# Antibody edits against an Enterococcus 4-oxalocrotonate tautomerase-like domain-containing protein

Target sequence: MPHVSVKLYPGRSKEVKQAFAEKLQDFVVQELGCEPNVVSVSFKEIDAEKWKDVIVDEIAGEETYIDADF

Starting antibody Fv, numbered sequentially along each chain: VH: QVQLVQSGGEVKKPGASVKVSCKASGYTFTSYYISWVRQAPGQGLEWMGWINANSGYTNYEQKFQGRVTMTTDTSTGTAYMELRSLTSDDTAVYYCARNHYDEETGMINFALAVWGQGTTVTVSS VL: DIQLTQSPDSLAVSLGERATINCKSSQSLLLSANGYNQLAWYQQKPGQPPKLLIYWGSTRASGVPDRFSGSGSGTDFTLTISSLQAEDVAVYYCQQYRSLPYTFGGGTKVDIK

In silico complex, binder last:
């Protein structure tokens, strides 16, 4: 039952996000072998001035496998 | 009794289009992908693309990009493949096939476990 | 694109003897995320659709006789029929599903000698 939660800046269209979500679902199925119907993808748009605070709170207590400079 | 039943064979003239149906039964249609594979007379198997029955998202082999459209109707559990601008090189048997579910691991993979009976499309002047 | 090369193109084997079919991939088919090779073997008899025999390189599909076995890893794969039966006369295909577009080998025709 994987869920992919994507945080990004505002500005991309619904169509761009939908196409990206579909590719993410297919990728999760390919790599992890889960059925497509149990993979969900959501987007949360976060303004740039709030980015650091929101992301730090969200990943607090999680194991980060790939770090970013932000 | 997982089953894929395809529409009947067709004879077409060059330049026409064909739309083949593939009715699925015996499983949850939206949990799988449907691939389309064709075979020209006396030739090997050629993968054309797949459709994710959950999202409707497709992936086509490059030589068919722009000529093929794969769709599903989830209310009937039916997949469709339409091939346009037919030439004699498109004469083949067209198969639909569903990907594999491994009961022991609970994982799917993209081996083609269930095949339709095939639809012969003949393109002649 | 990943190329699959099957050998031989055709093979004649006496009833009860071993048949060996090879499939070589231009790139590794191992998926590191799950540890399985993304390679299948199919049997096709005249006038019939293909039938899945082996997936993940070596796992026998349900209902397939145990005389069929798959082996190999990475780029080199083998389908073995340990004791050929009359009903095994067919064309055999390998197929990779590691990377899009998915591709088939050219096929190996197996006949009784």
């Amino acid at each position: 039952m994987p869920h992919v939660s994507v945080k990004l800046y505002p500005g991309r269209s619904k169509e761009v996000k939908q196409a990206f979500a579909e590719k993410l679902q297919d990728f999760v199925v390919q790599e992890l072998g889960c059925e497509p119907n149990v993979v969900s993808v959501s987007f949360k748009e976060i303004d740039a001035e709030k980015w650091k605070d929101v992301i730090v709170d969200e990943i607090a207590g999680e194991e980060t496998y790939i770090d970013a400079d932000f | 009794q997982v089953q894929l039943v395809q529409s009947g064979g067709e004879v077409k003239k060059p330049g026409a289009s064909v739309k083949v149906s593939c009715k699925a039964s015996g499983y949850t249609f939206t949990s799988y992908y449907i691939s389309w594979v064709r075979q020209a007379p006396g030739q090997g198997l050629e993968w054309m693309g797949w459709i994710n029955a959950n999202s409707g998202y497709t992936n086509y082999e490059q030589k068919f990009q722009g000529r093929v459209t794969m769709t599903t109707d989830t209310s009937t559990g039916t997949a469709y493949m339409e091939l346009r601008s037919l030439t004699s090189d498109d004469t083949a048997v067209y198969y639909c096939a569903r990907n594999h579910y491994d009961e022991e691991t609970g994982m799917i993979n993209f081996a083609l476990a269930v095949w339709g009976q095939g639809t012969t499309v003949t393109v002649s002047s | 694109d990943i190329q699959l090369t099957q050998s031989p193109d055709s093979l004649a084997v006496s009833l009860g003897e071993r048949a060996t079919i090879n499939c070589k991939s231009s790139q590794s088919l191992l998926l590191s995320a799950n540890g399985y090779n993304q390679l299948a073997w199919y049997q096709q008899k005249p006038g019939q659709p293909p039938k899945l025999l082996i997936y993940w390189g070596s796992t026998r599909a349900s209902g397939v006789p145990d005389r069929f076995s798959g082996s190999g890893s990475g780029t080199d794969f083998t389908l073995t029929i340990s004791s050929l039966q009359a009903e095994d006369v067919a064309v055999y295909y390998c197929q990779q599903y590691r990377s899009l577009p998915y591709t088939f080998g050219g096929g190996t025709k197996v006949d009784i000698k």

The structures and binding effects described here are computed predictions, and none has been measured.

## 1. Heavy-chain Tyr32 to His

With heavy-chain Tyr32 changed to His, the antibody is predicted to bind better than the starting design. Both side chains only graze target Pro36 from CDR-H1, so direct contact does not explain the gain. The neighbouring heavy-chain Ser31 now rests against target Glu35, which may reflect a small adjustment of the loop. This design becomes the incumbent, the best so far and the basis for further edits.

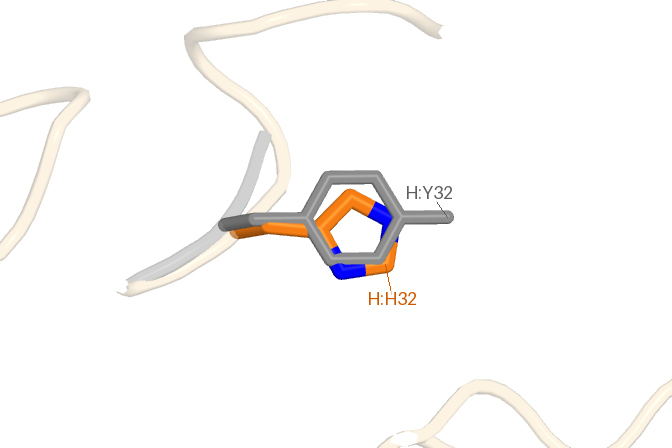
Heavy-chain Tyr32 to His, with the old side chain gray and the new one orange; target residues, blue in the close-ups, are too distant to be drawn here. Throughout, dashed lines are the polar contacts of just the one model drawn; the text counts only contacts that most of the models share.

## 2. Heavy-chain Ser31 to Gly and Asn54 to Gly, light-chain Tyr97 to Phe

The variant combining heavy-chain Ser31 to Gly and Asn54 to Gly with light-chain Tyr97 to Phe is predicted to bind far less strongly than the incumbent. It cannot be placed reliably on the target, so its contacts are unknown.

In the incumbent, Ser31 touches target Glu35, while Asn54 in CDR-H2 hydrogen-bonds to target Gln25 and lies against Pro36 and Asn37. Tyr97 makes no lasting contact. Glycine removes both contacting side chains and makes a backbone more flexible, a plausible cause of the loss, although no edit is isolated. All three are discarded.

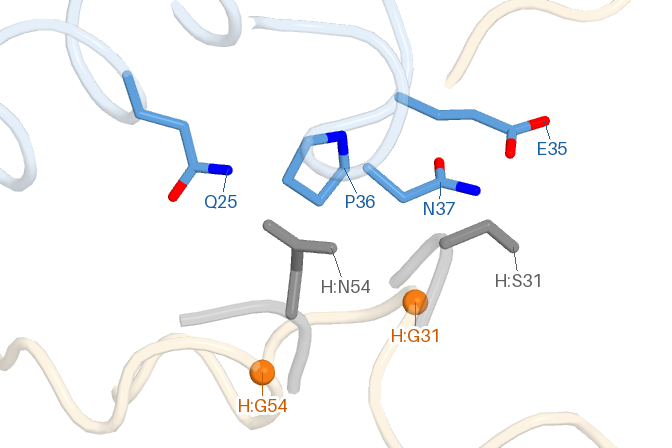
Heavy-chain Asn54 to Gly and Ser31 to Gly, with target Gln25, Glu35, Pro36 and Asn37.

## 3. Heavy-chain Tyr57 to Ser

As a result of changing heavy-chain Tyr57 to Ser, predicted affinity increases greatly. The tyrosine in CDR-H2 lies against target Glu22 and Lys23, whereas serine forms a hydrogen bond to Asp26 on the target helix. That carboxylate already accepts hydrogen bonds from heavy-chain Tyr33 and Asn52. A short hydroxyl side chain appears to complete this polar cluster, which may be worth more than the surface covered by the ring. Ser57 is carried forward.

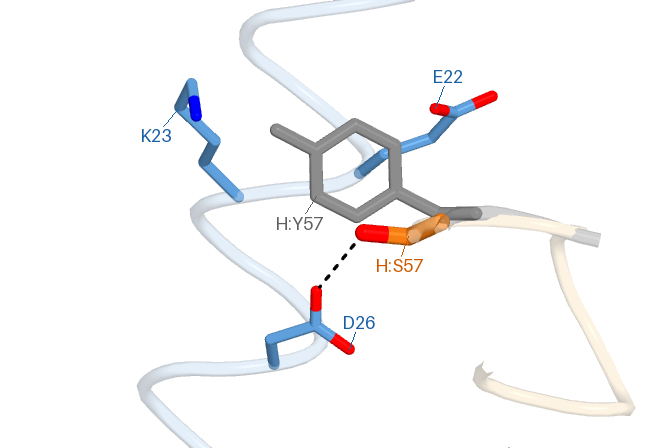
Heavy-chain Tyr57 to Ser, with target Glu22, Lys23 and Asp26.

## 4. Heavy-chain Ser57 to Arg and Ile108 to Asp, light-chain Leu31 to Lys

Introduced into the incumbent, heavy-chain Ser57 to Arg and Ile108 to Asp together with light-chain Leu31 to Lys produce a large predicted loss in binding. Arg57 forms a salt bridge with target Asp26 but brings its positive charge close to target Lys23. In CDR-H3, Asp108 keeps the backbone hydrogen bond to target Gly33, yet loses the isoleucine's hydrophobic contact with Val29 and sits near the like-charged Glu35.

In CDR-L1, Lys31 adds a salt bridge to target Glu31 and a hydrogen bond to the backbone of Gln30, while light-chain Ala33 loses contact with Glu31. Repulsion and lost packing may outweigh the new salt bridges, but the edits cannot be judged separately. None is kept.

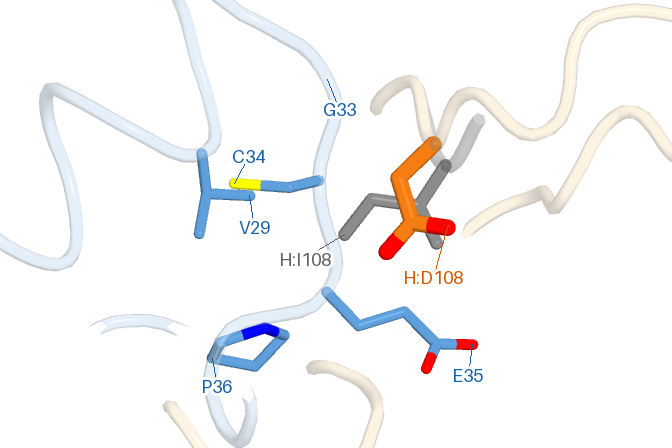
Heavy-chain Ile108 to Asp, with target Val29, Gly33, Cys34, Glu35 and Pro36.

## 5. Heavy-chain Thr30 to Asp and Asn99 to Gly, light-chain Arg98 to Gly

Grafting heavy-chain Thr30 to Asp, heavy-chain Asn99 to Gly and light-chain Arg98 to Gly onto the incumbent improves its predicted grip on the target. Thr30 only brushes target Pro36 and Asn37, whereas Asp30 hydrogen-bonds to Asn37. Position 99 in CDR-H3 has no lasting target contact before or after. In CDR-L3, Gly98 comes just within reach of target Gln30, where the arginine made no stable contact. Heavy-chain Ile108 also stops packing against target Gly33.

The new hydrogen bond is the most visible change, but this design alone cannot credit it with the gain. All three edits enter the incumbent.

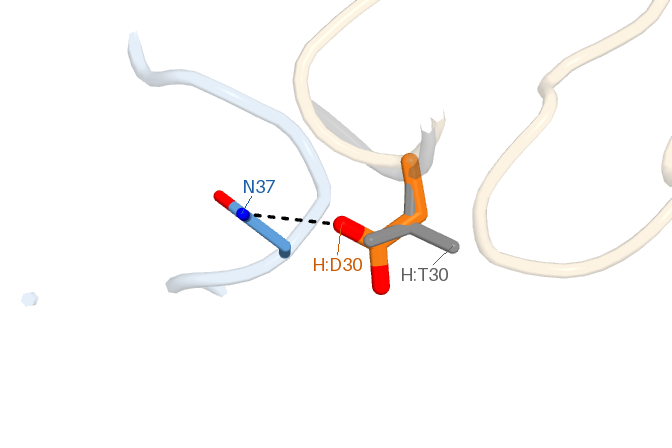
Heavy-chain Thr30 to Asp, with target Asn37.

## 6. Heavy-chain Tyr33 to Leu

The heavy-chain Tyr33 to Leu edit compromises predicted affinity. Tyrosine hydrogen-bonds to target Asp26 and lies against Asp26, Val29 and Pro36, while leucine hardly reaches the latter two. Heavy-chain Ile108 also exchanges its packing against target Val29 for Gly33. This CDR-H1 position seems to need both the reach of the ring and its hydroxyl, which hydrophobicity alone does not replace. Tyr33 stays.

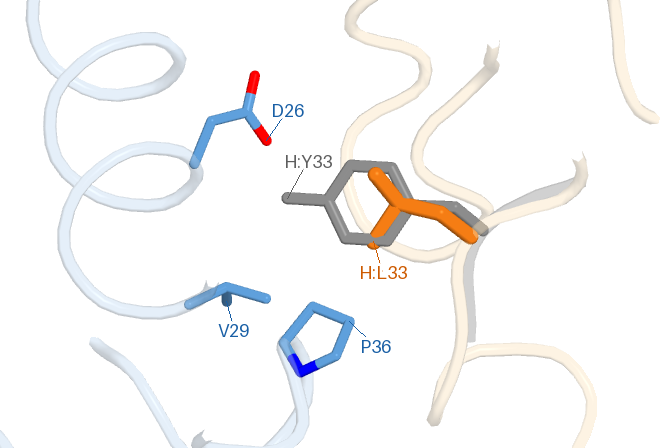
Heavy-chain Tyr33 to Leu, with target Asp26, Val29 and Pro36.

## 7. Heavy-chain Ser31 to Asp, Ser57 to Ile and Phe110 to Ile

With heavy-chain Ser31 to Asp, Ser57 to Ile and Phe110 to Ile, the antibody ends up binding far worse in the prediction. No dependable bound arrangement emerges, so any explanation rests on the incumbent's contacts. Asp31 would put an acid beside target Glu35, and Ile57 cannot supply serine's hydrogen bond to target Asp26. Ile110 removes the CDR-H3 ring that covers target Val29 and Gln30. Any of these could contribute, and the incumbent stands.

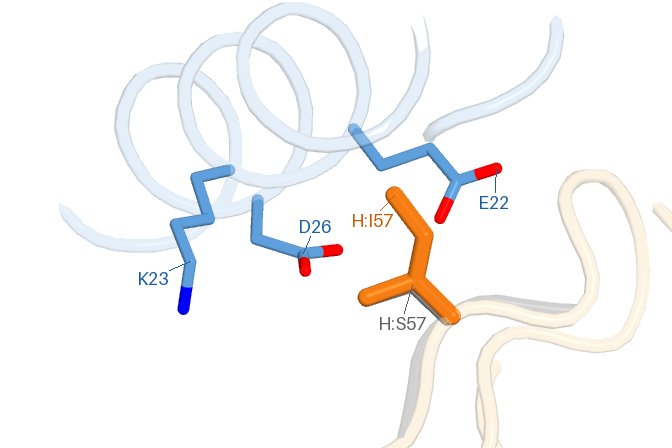
Heavy-chain Ser57 to Ile, with the variant laid onto the earlier design's pose beside target Glu22, Lys23 and Asp26.

## 8. Heavy-chain Asp30 to Thr

The variant reverting heavy-chain Asp30 to Thr is predicted to bind about as strongly as the incumbent. The hydrogen bond to target Asn37 disappears, leaving only a glancing contact with Pro36 and Asn37. That bond therefore seems to contribute little. The gain in design 5 more likely comes from one or both glycines, for reasons the contacts do not reveal. The incumbent keeps Asp30.

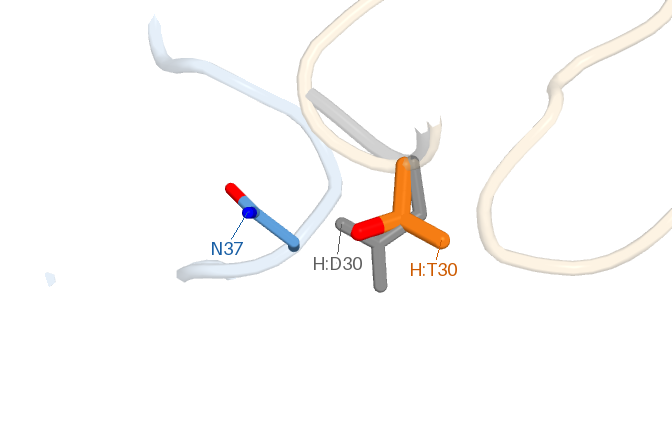
Heavy-chain Asp30 to Thr, with target Asn37.

## 9. Light-chain Tyr102 to Arg

After light-chain Tyr102 is changed to Arg, predicted affinity holds roughly steady. The tyrosine in CDR-L3 scarcely meets target Gln30, whereas arginine hydrogen-bonds to it, and heavy-chain Ile108 regains its packing against target Gly33. These additions bring no clear benefit, perhaps because the cost of desolvating and ordering a flexible, charged side chain offsets them. The edit is not adopted.

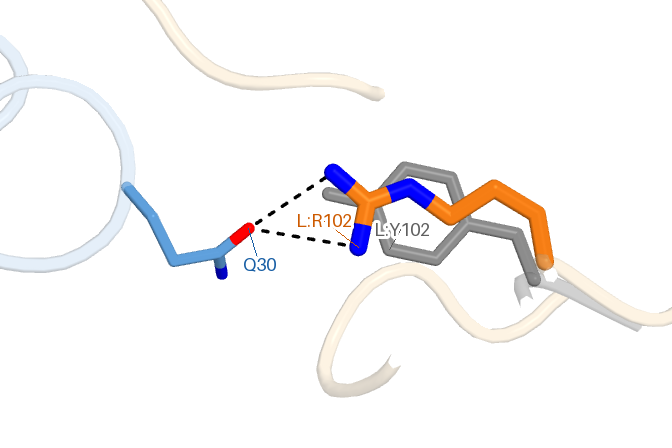
Light-chain Tyr102 to Arg, with target Gln30.

## 10. Heavy-chain Ser31 to Asp

Introduced alone into the incumbent, heavy-chain Ser31 to Asp produces a loss in predicted binding. Serine rests against target Glu35, and aspartate places a negative charge close to that same carboxylate. Asp31 gains a hydrogen bond to target Asn37, but heavy-chain Asp30 loses its own. Repulsion is the likely cause of the decline and may also account for part of the loss in design 7. Ser31 is retained.

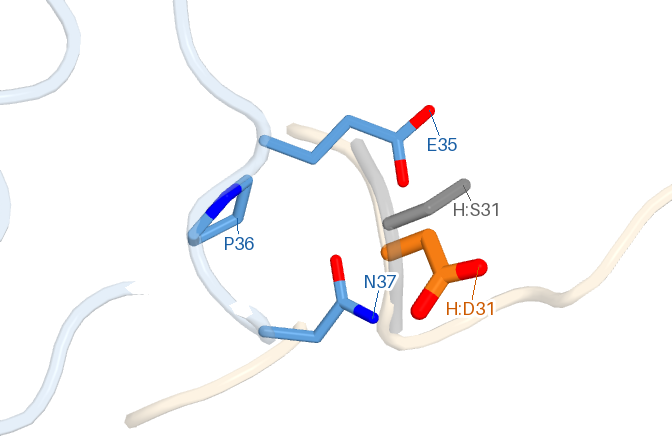
Heavy-chain Ser31 to Asp, with target Glu35, Pro36 and Asn37.

## 11. Heavy-chain Ile108 to Pro

Grafting heavy-chain Ile108 to Pro onto the incumbent is predicted to loosen its grip sharply. The variant's position on the target is too uncertain to assign contacts. Isoleucine nestles against target Val29, Cys34 and Glu35, and its backbone hydrogen-bonds to the backbone of Gly33. Proline has less reach, lacks an amide hydrogen and restricts the loop's shape, so it could disrupt both the packing and the backbone pairing. Ile108 remains.

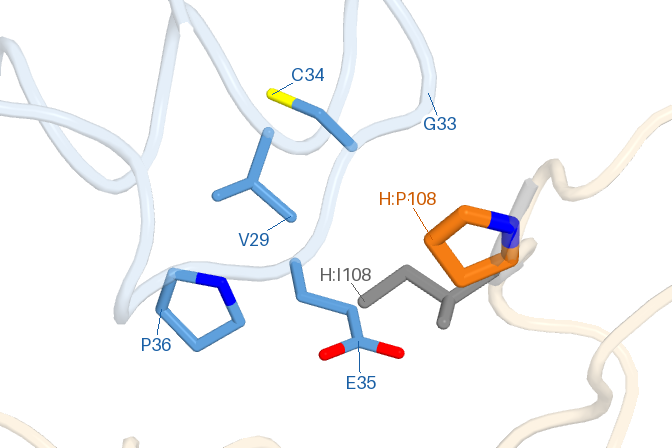
Heavy-chain Ile108 to Pro, with target Val29, Gly33, Cys34, Glu35 and Pro36.

## 12. Heavy-chain Phe110 to Val

The heavy-chain Phe110 to Val edit lowers predicted affinity. The phenyl ring covers target Val29 and Gln30, whereas valine keeps no consistent contact with the target. Although still hydrophobic, it is apparently too short to reach the helix. A similar loss of reach may have affected Ile110 in design 7. Phe110 is kept.

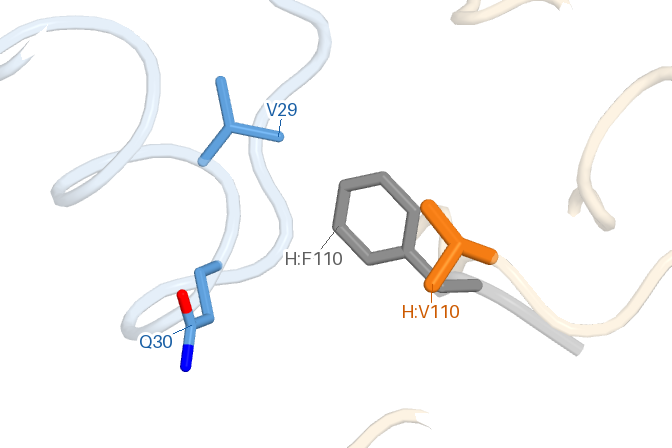
Heavy-chain Phe110 to Val, with target Val29 and Gln30.

## 13. Heavy-chain Ser31 to Thr

As for heavy-chain Ser31 to Thr, the antibody is expected to bind about as well as before. Threonine preserves the contact with target Glu35. Heavy-chain Asp30 loses its hydrogen bond to target Asn37 without evident cost, in agreement with design 8. Position 31 thus seems to accept a small neutral side chain, which supports charge as the difficulty with aspartate. The incumbent is unchanged.

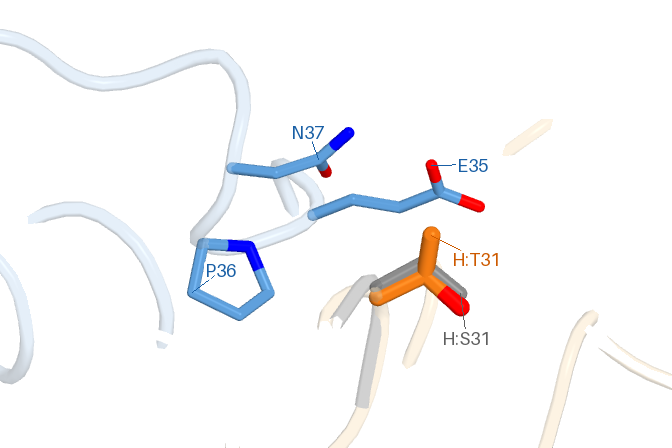
Heavy-chain Ser31 to Thr, with target Glu35, Pro36 and Asn37.

## 14. Heavy-chain Asn52 to His and Phe110 to Gln, light-chain Ala33 to Glu

The variant carrying heavy-chain Asn52 to His, heavy-chain Phe110 to Gln and light-chain Ala33 to Glu is predicted to bind far more weakly than the incumbent. Its binding mode is unresolved.

In the incumbent, Asn52 in CDR-H2 hydrogen-bonds to target Gln25 and Asp26, an arrangement that the bulkier histidine may not reproduce. Gln110 replaces the ring over target Val29 with a polar group, and Glu33 would put an acid where alanine touches target Glu31. Their individual effects are unknown, and all are dropped.

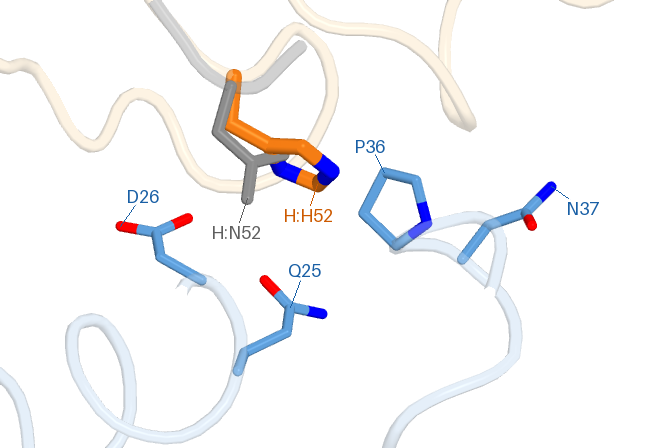
Heavy-chain Asn52 to His, with the variant laid onto the earlier design's pose beside target Gln25, Asp26, Pro36 and Asn37.

## 15. Heavy-chain Asn52 to Tyr

As a result of changing heavy-chain Asn52 to Tyr, predicted affinity decreases steeply. The ring leans on target Gln25 and Pro36 but gives up the hydrogen bonds to Gln25 and Asp26. Elsewhere in the heavy chain, Asn54 loses its hydrogen bond to target Gln25, Asp30 its bond to Asn37, and Ser31 its contact with Glu35.

A new hydrogen bond from the heavy-chain Thr58 backbone to target Lys23, and contact between heavy-chain Tyr101 and target Glu35, do not compensate. The spread of these changes suggests that a bulky residue here displaces the surrounding polar network. Asn52 stays.

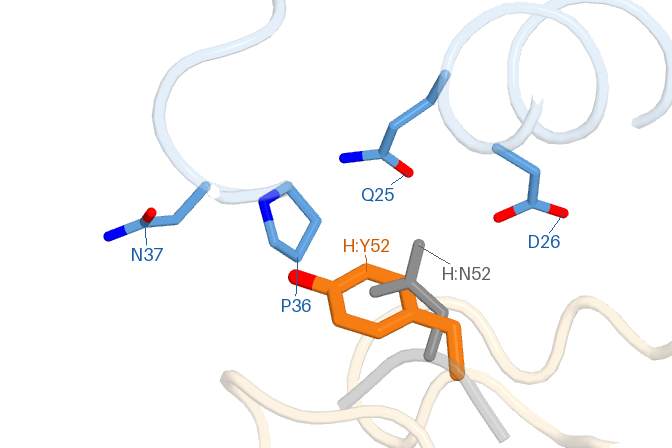
Heavy-chain Asn52 to Tyr, with target Gln25, Asp26, Pro36 and Asn37.

## 16. Heavy-chain His32 to Tyr, Asn54 to Gly and Glu104 to Asp

Introduced together, heavy-chain His32 to Tyr, Asn54 to Gly and Glu104 to Asp produce a large loss in computed binding. Gly54 retains none of the asparagine's contacts with target Gln25, Pro36 and Asn37, and Tyr32 lacks even histidine's faint contact with Pro36. Position 104 in CDR-H3 engages the target with neither acid. Heavy-chain Asp30 and Ser31 also lose their hold on target Asn37 and Glu35, respectively.

Asn54 to Gly is shared with design 2, making it a likely contributor, but it is never tested alone and this variant also reverses the gain of design 1. No edit is carried forward.

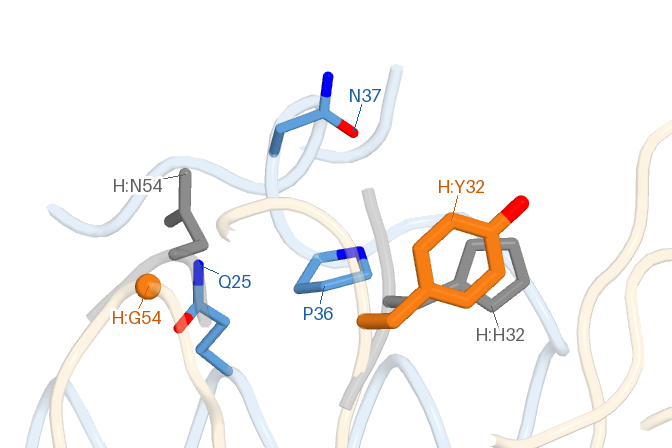
Heavy-chain Asn54 to Gly and His32 to Tyr, with target Gln25, Pro36 and Asn37.

## 17. Heavy-chain Ser57 to Tyr, light-chain Ala33 to Ser and Tyr97 to Phe

Grafting heavy-chain Ser57 to Tyr, light-chain Ala33 to Ser and light-chain Tyr97 to Phe onto the incumbent loosens its predicted grip. Tyr57 lies across target Glu22, Lys23 and Asp26 without serine's hydrogen bond to Asp26, and heavy-chain Asn52 loses its bond to that residue too. Ser33 adds hydrogen bonds to the side chain and backbone of target Glu31, while position 97 still makes no lasting contact.

Given design 3, restoring Tyr57 is the probable cause, and any benefit from Ser33 cannot be separated out. The incumbent is retained.

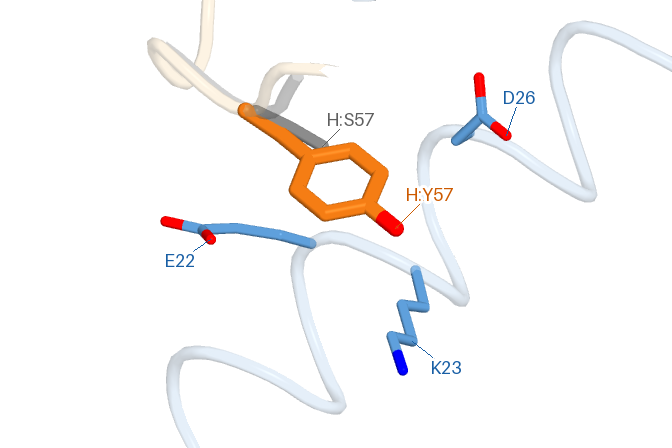
Heavy-chain Ser57 to Tyr, with target Glu22, Lys23 and Asp26.

## What the predictions favor

Design 5 is the best overall, with a confidently modelled interface and far better predicted binding than the start. It carries heavy-chain Thr30 to Asp, Tyr32 to His, Tyr57 to Ser and Asn99 to Gly, and light-chain Arg98 to Gly.

Final sequence: VH: QVQLVQSGGEVKKPGASVKVSCKASGYTFDSHYISWVRQAPGQGLEWMGWINANSGSTNYEQKFQGRVTMTTDTSTGTAYMELRSLTSDDTAVYYCARGHYDEETGMINFALAVWGQGTTVTVSS VL: DIQLTQSPDSLAVSLGERATINCKSSQSLLLSANGYNQLAWYQQKPGQPPKLLIYWGSTRASGVPDRFSGSGSGTDFTLTISSLQAEDVAVYYCQQYGSLPYTFGGGTKVDIK

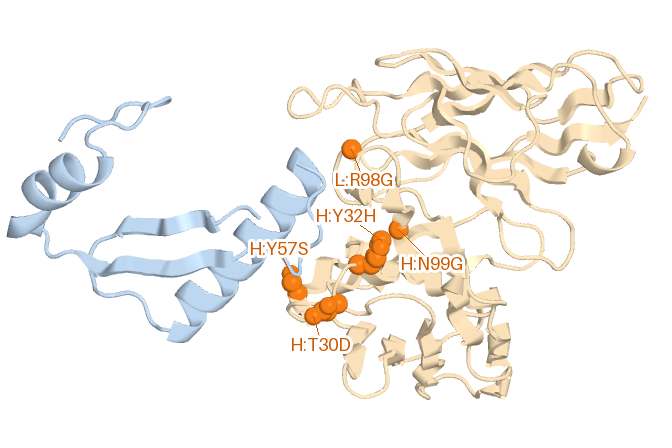
The final complex, with the target pale blue, the antibody pale orange and the side chains that differ from the start shown as orange spheres.

Around target Gln25 and Asp26, the predictions favor neutral hydrogen-bonding side chains on the heavy chain: a long aromatic tyrosine at 33, a compact asparagine at 52, a small serine at 57 and, on less direct evidence, asparagine at 54. Over target Val29 and the following loop, they favor hydrophobic bulk from heavy-chain Phe110 and Ile108, with the backbone of the latter paired to target Gly33. Heavy-chain position 31 suits serine or threonine. Heavy-chain His32 and the pair of glycines are also worth retaining, although direct contacts do not explain their benefit.

The predictions argue against acids beside target Glu35, bulky rings at heavy-chain 52 or 57, shorter aliphatic residues at heavy-chain 33 or 110, and proline at heavy-chain 108. Extra hydrogen bonds to target Asn37 or Gln30 offer little on their own, and the modelled interface gains more from a well-fitted polar cluster at target Asp26 with the adjacent hydrophobic packing left intact.